Designing a minibinder against a GAF domain-containing protein from Burkholderiales

Target sequence: MTARAHDATRLQEISSAFVAGKFSRDDARSAVIQVIFDRIGCSRVSLWRFDGEPGALNLLCFASRAVGGELDTRERRLSSAEFRDYFNELVSSGMYVANDAQADPLLQPMRENYLAPNHVMALLDAAFMVNGRAYGMVCCEQTEAPRTWRPAEVAAVRAIVSKLAMLMAGAGDPALWGSPSVPMAPI

Starting binder: MKVKIEDLSDEDLEDIFLQLANRYGIPYELINEDLVPVIKRILKEHGITNVVYDLSTGKFVKE

The predicted pose of the binder on its target:
């Protein structure tokens, strides 16, 4: 079984267990983070949902876990008004790959208030759409030093978010990723 | 590393197709067809031509 097929099977099982009431929402979210940790092996993984309106998108972090740590459900918000270039790149291509986050010119607006205080040295972010709308994003962070993300790692995160999008569009319960009442932002 | 669409692995072609399908509302059943012409057609319909795929950034870039 390929790495992509293995990860997709794990995500399907997590979604099915959540729908069946065998996982709490926090347990299911922690399990999704663990799939990413097992594949990527980075310092922190966080789960984000898009919200807002056309021209005024936001990202809301609803779950985060550092390697060896516990699930942190404290919410954090990023606004496209403050981070326009980052949001444009992320939404247009579905990916943001920063091997040296402190030196990345498009990340400059978040350097003092986010990257430096959190010691973020590299980012691998992948967004996913549901029914043509920006829905969610997975953020992999590396602390301590810059990190060249390997093509296999970039492809693996892309595959994970594609499976998440299929689950949210289909048989999965969208409450796993957020409230069904939260507006979905257009592309 | 930049790769022509026709030179992508079957697994990469499937992942890229699924992302395009999720973005543009393409029927998932097309995954069972020859994905090279399918992906090129989807990209062209959305004004994306003369591109290669950059494995290091996960993006289509102009050739």
């Amino acid at each position: 079984m390929t790495a992509r097929a293995h990860d997709a099977t794990r995500l399907q099982e997590i979604s099915s267990a959540f729908v069946a009431g065998k996982f709490s929402r926090d347990d299911a979210r922690s399990a999704v983070i663990q799939v990413i940790f097992d594949r990527i092996g980075c310092s922190r993984v966080s789960l984000w949902r898009f919200d807002g309106e056309p021209g005024a998108l936001n990202l809301l972090c609803f779950a985060s876990r550092a390697v060896g740590g516990e699930l942190d459900t404290r919410e954090r918000r990023l606004s496209s008004a403050e981070f326009r270039d980052y949001f444009n790149e992320l939404v247009s291509s579905g990916m943001y790959v920063a091997n040296d986050a402190q030196a990345d010119p498009l990340l400059q607006p978040m350097r003092e208030n986010y990257l430096a205080p959190n010691h973020v040295m590299a980012l691998l972010d992948a967004a996913f759409m549901v029914n043509g709308r920006a829905y969610g994003m997975v953020c992999c962070e590396q602390t301590e030093a810059p990190r060249t993300w390997r093509p296999a790692e970039v492809a693996a995160v892309r595959a994970i978010v594609s499976k998440l999008a299929m689950l949210m569009a289909g048989a999965g319960d969208p409450a796993l990723w957020g409230s069904p009442s939260v507006p979905m932002a257009p592309i | 590393m930049k790769v022509k669409i026709e030179d992508l692995s079957d697994e990469d072609l499937e992942d890229i197709f699924l992302q395009l399908a999720n973005r543009y509302g393409i029927p998932y059943e097309l995954i069972n067809e020859d994905l090279v012409p399918v992906i090129k057609r989807i990209l062209k319909e959305h004004g994306i031509t003369n591109v290669v795929y950059d494995l290091s950034t996960g993006k289509f870039v102009k050739e």

All structures and binding outcomes here come from computation rather than experiment.

Round 1. True or false: L18Y/Y28R strengthens binding to the target. False; predicted binding gets far weaker. The binder's L18, in its first helix, and Y28, in a loop, both start against target M166, and the variant has no reliable placement. Extra bulk or charge may suit that nonpolar patch poorly.

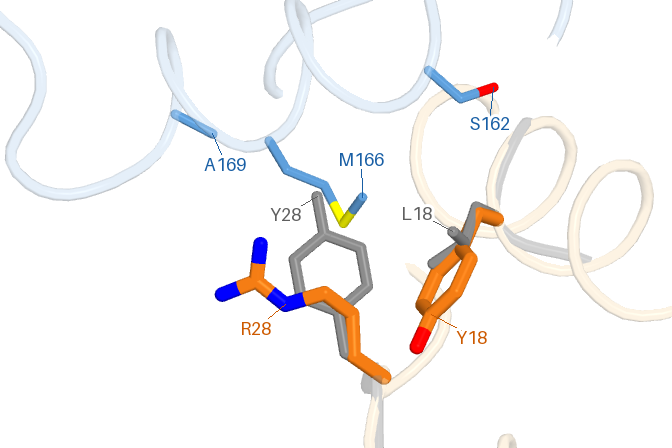
L18Y/Y28R near target S162, M166 and A169, with old side chains gray, new ones orange and target residues blue. Dashes in these pictures mark polar contacts in a single prediction; a bond that most other predictions lack is treated as absent in the text.

Round 2. Can the R23Y variant out-bind the current lead? No, it is predicted to fall far short. In the first helix, R23 hydrogen-bonds to the backbone of target V91 and S92 and rests on M129. Tyrosine yields no convincing complex, perhaps because it cannot reproduce arginine's flexible reach and hydrogen bonding.

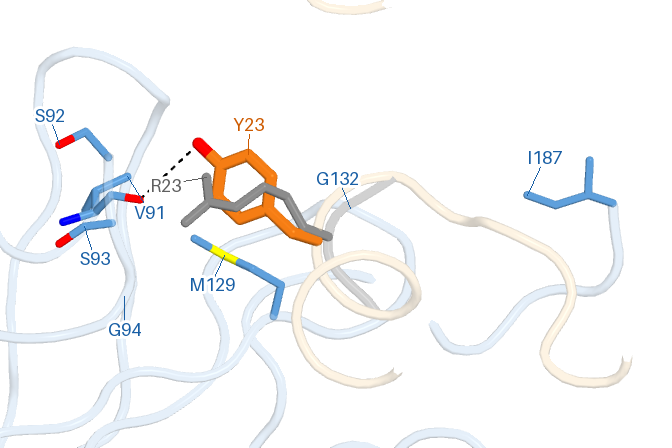
R23Y near target V91, S92 and M129.

Round 3. Does N22G/I48P make this a better binder? Yes, it is predicted to, and both edits enter the current lead. In the first helix, G22 gives up asparagine's contact with target A165 but keeps the backbone hydrogen bond to G132, suggesting that no side chain is needed. Binder E14 replaces D12 in a salt bridge with target R4, and binder D15 gains contacts with target R158 and S162. Loop position 48 makes no lasting contact either way, but neither edit is tested alone.

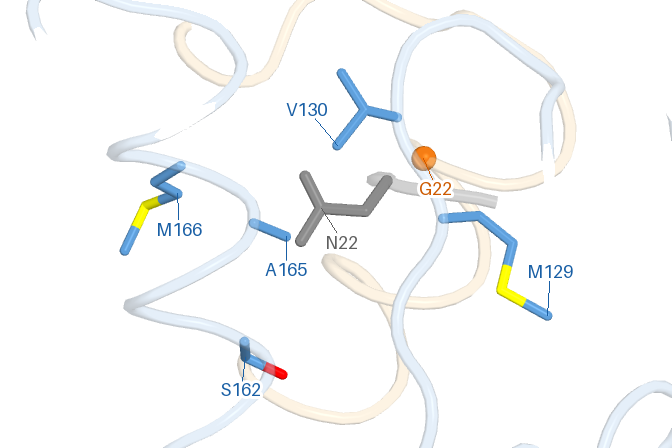
N22G near target M129, V130 and A165.

Round 4. Is the D15Y/Y28W variant predicted to bind more strongly? No, it appears to bind far more weakly. In the first helix, D15 pairs with target R4 and lies against R158, A159 and S162. Binder Y28 hydrogen-bonds to the target's M129 backbone and covers A165, M166 and A169. Larger rings may crowd these sites, though the variant's placement is too uncertain to tell.

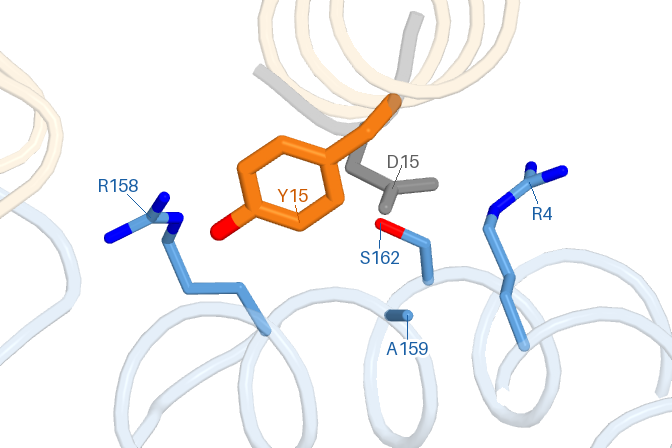
D15Y near target R4, R158, A159 and S162.

Round 5. What's the verdict on Y28N/L55V? Unfavourable, with much weaker predicted binding and no dependable pose. Asparagine probably cannot replace the ring lying over target A165, M166 and A169, while valine shortens a loop side chain that meets target P151.

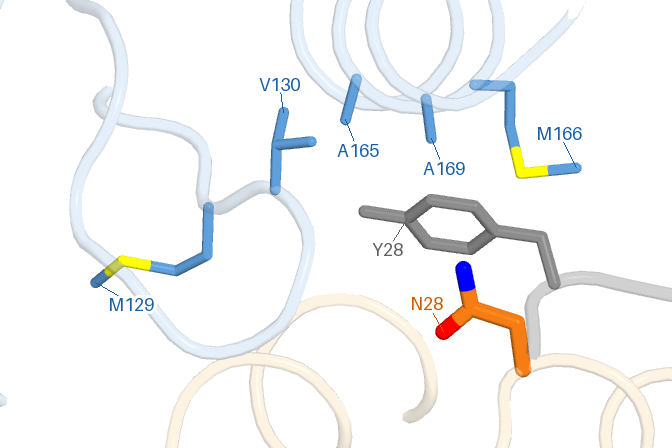
Y28N near target A165, M166 and A169.

Round 6. Would you estimate that Y53R/G58Q improves, impairs or maintains binding? It likely impairs it. Both strand positions lose hydrogen bonds to target R158, made by Y53's side chain and G58's backbone. Binder Q58 touches target V154 instead, while R53 finds no stable partner, possibly because R158 repels it.

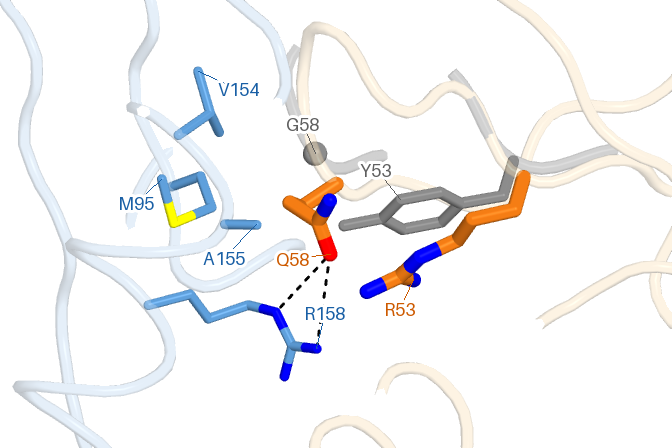
Y53R/G58Q near target V154 and R158.

Round 7. True or false: Q19M/R23E strengthens binding. False; modelled binding gets far weaker. In the first helix, Q19 hydrogen-bonds to target R158 and the A127 backbone, whereas methionine merely leans on R158. Binder E23 still meets target M129 but loses the bond to V91's backbone. Both edits remove side-chain hydrogen-bond donors, a plausible cause.

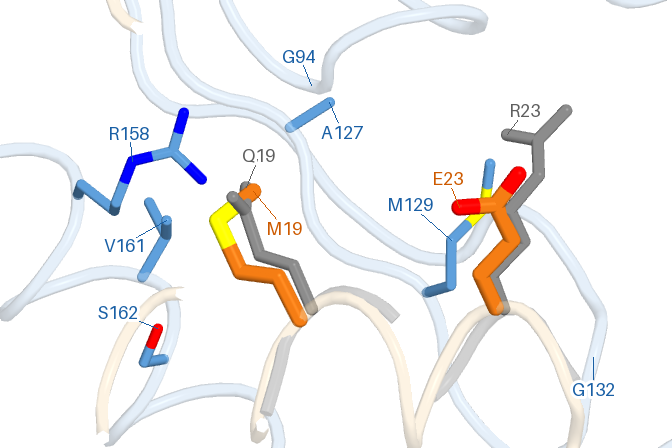
Q19M/R23E near target A127, M129 and R158.

Round 8. Can the S56V/T57Y variant out-bind the current lead? No, it falls far short in the prediction. These loop positions go from grazing the target to fuller contact, valine with target P151 and V154, tyrosine with V97 and V154. However, binder D15 loses its packing against target R158 and A159, so a bulkier loop may unseat the first helix.

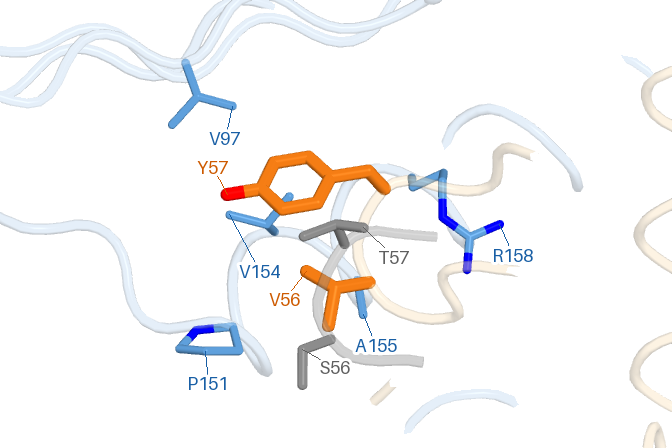
S56V/T57Y near target V97, P151 and V154, with the old binder laid onto the new pose.

Round 9. Does Q19S/R23L make this a better binder? No, a worse one, by prediction. Binder S19 keeps a hydrogen bond to target R158 and trades the A127 bond for a backbone pairing with M129. Binder L23 rests on M129 but cannot donate to the target's V91 backbone. The new contacts apparently fail to make up for the old.

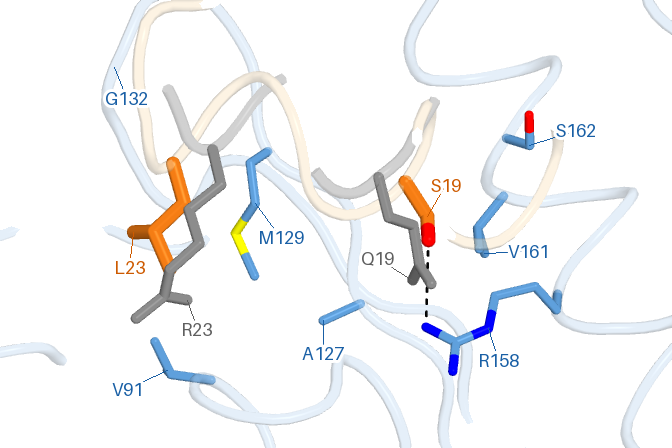
Q19S/R23L near target V91, A127, M129 and R158.

Round 10. Is the D15L variant predicted to bind more strongly? No, it appears to bind far more weakly. Leucine fits against target A155, R158 and A159, but the R4 salt bridge and S162 hydrogen bond vanish, as do binder Q19's hydrogen bonds. This lone edit suggests that aspartate holds together a polar network that packing cannot replace.

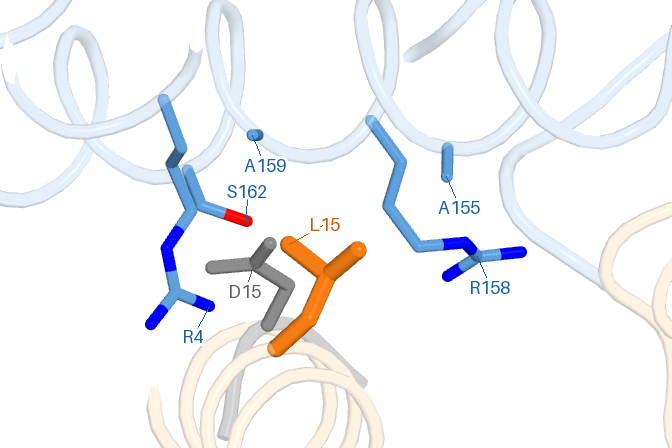
D15L near target R4, A155, R158 and S162.

Round 11. What's the verdict on D15W/Y28W? Unfavourable, with far weaker computed binding. Binder W15 leaves target R4 for G94, M95, R158 and V161. Binder W28 lies on target A169 and G170, losing A165, M166 and the M129 hydrogen bond. The large rings seem to shift the interface.

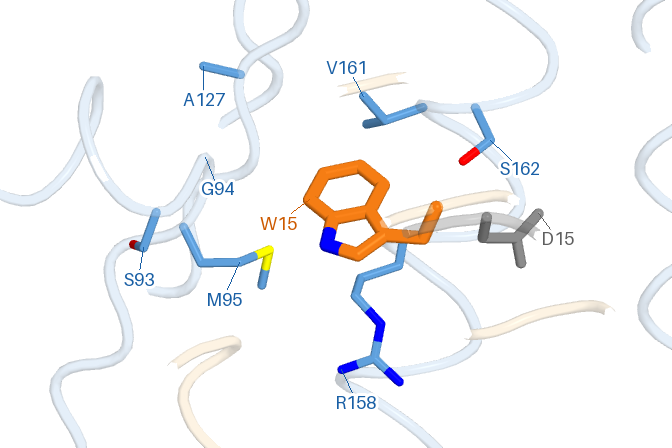
D15W near target G94, M95, R158 and V161.

Round 12. Would you estimate that Q19D/R23E improves, impairs or maintains binding? It likely impairs it severely, and no trustworthy complex emerges. Binder Q19 and R23 bond to the target backbone at A127 and V91, where carbonyl oxygens would presumably repel acidic replacements.

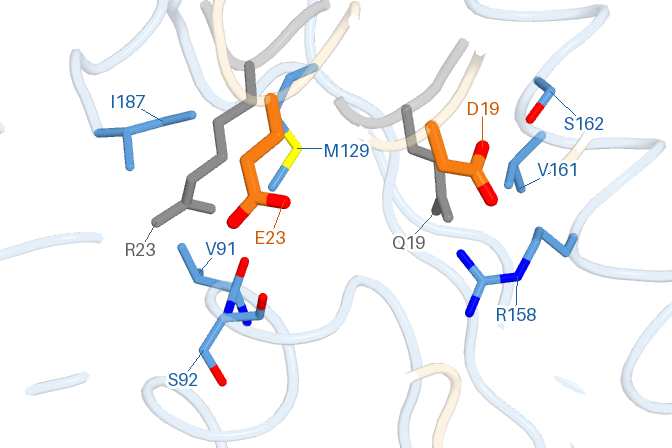
Q19D/R23E near target V91, M129 and R158, with the variant laid onto the earlier design's pose.

Round 13. True or false: P37K/S56D strengthens binding. True, predicted binding improves, and both edits join the current lead. Position 37, in the second helix, still makes no lasting target contact, and loop residue D56 only brushes target V97, P151 and V154, as serine does. The contacts do not explain the gain.

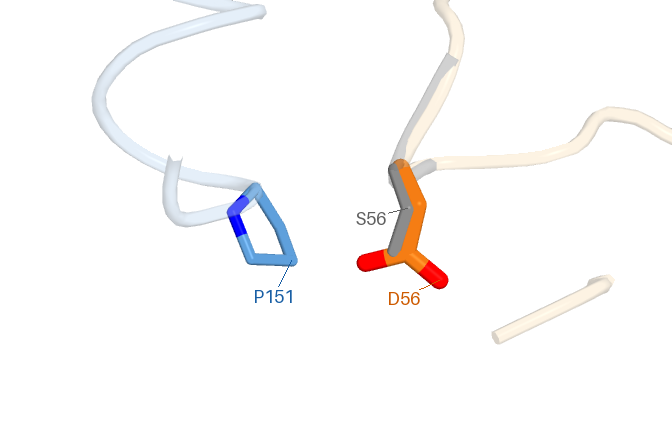
S56D near target P151.

Round 14. Can the L18V/Y28F variant out-bind the current lead? No, it roughly ties in the prediction, and neither edit is kept. Binder V18 retains contact with target S162 and M166. Binder F28 still covers target A165, M166 and A169 but lacks the hydrogen bond to M129, suggesting that the ring matters more than its hydroxyl.

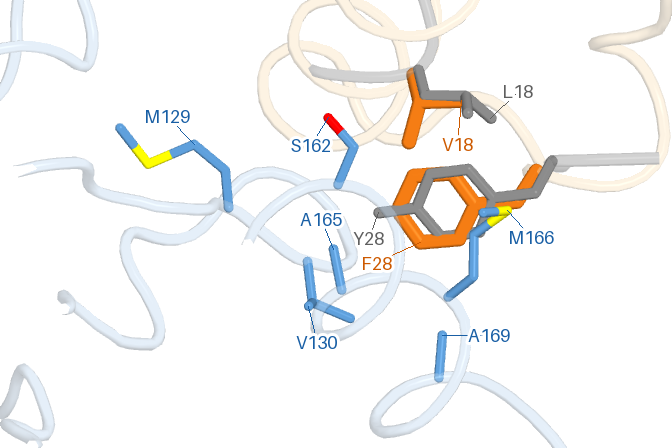
L18V/Y28F near target M129, S162, A165 and M166.

Round 15. Does D12L make this a better binder? Yes, it is predicted to, and the current lead takes the edit. In the first helix, D12 by now forms a salt bridge with target R158, whereas leucine only skims A155 and R158. Contacts alone do not explain the improvement, though the bridge may not repay the cost of stripping water from its charges.

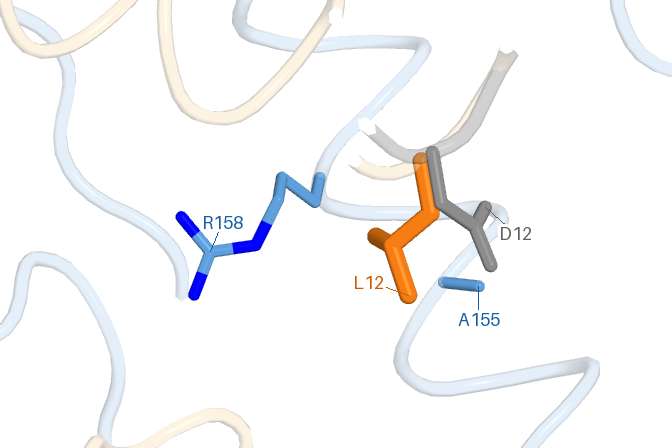
D12L near target A155 and R158.

Round 16. Is the Q19E/G22N variant predicted to bind more strongly? No, it appears to bind far more weakly. Binder E19 loses the hydrogen bonds to target A127 and R158. Binder N22 meets target M129 and keeps the backbone bond to G132, but loses the one glycine now makes to N131. Binder Y28 also loses its hydrogen bond. Both a missing donor and crowding could contribute.

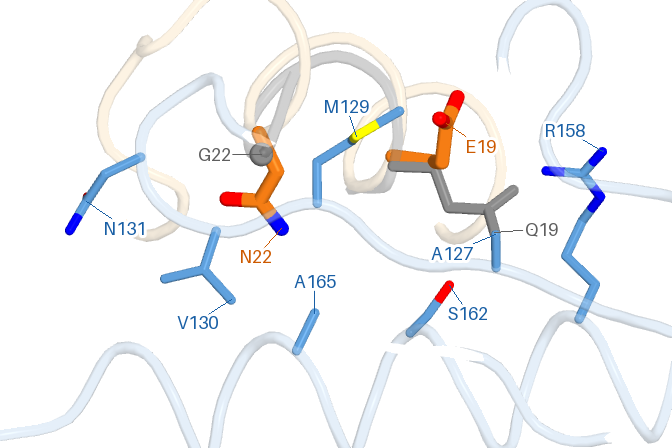
Q19E/G22N near target A127, M129, N131 and R158.

The best design overall carries D12L/N22G/P37K/I48P/S56D and is predicted to bind far better than the starting binder.

Final binder: MKVKIEDLSDELLEDIFLQLAGRYGIPYELINEDLVKVIKRILKEHGPTNVVYDLDTGKFVKE

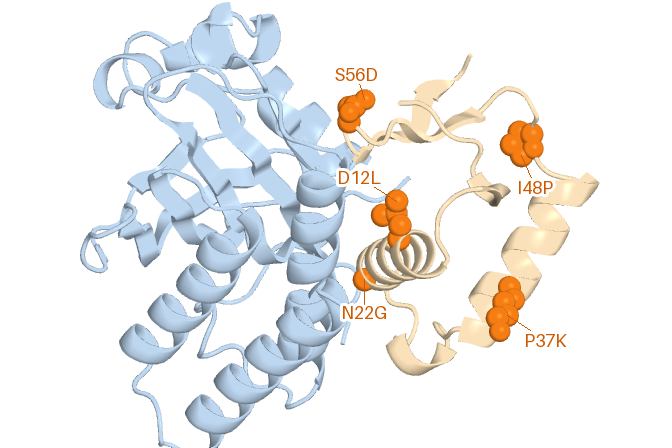
The final complex, with the target pale blue, the binder pale orange and side chains that differ from the start as orange spheres.

The predictions favour an interface carried by the binder's first helix: aspartate at 15 for target R4, glutamine at 19 for target A127 and R158, glycine at 22 beside target N131 and G132, and arginine at 23 for the target's V91 and S92 backbone. Around target M166, they favour leucine or valine at binder position 18 and tyrosine or phenylalanine at 28. Binder Y53 and G58 add hydrogen bonds to target R158, while leucine does better than aspartate at binder position 12.

The predictions disfavour large nonpolar residues at binder position 15, acids at 19 and 23, tryptophan, arginine or asparagine at 28, and bulky hydrophobic additions at 56 and 57. Only positions 12, 15 and 23 are edited alone, so the other preferences are inferred from paired edits.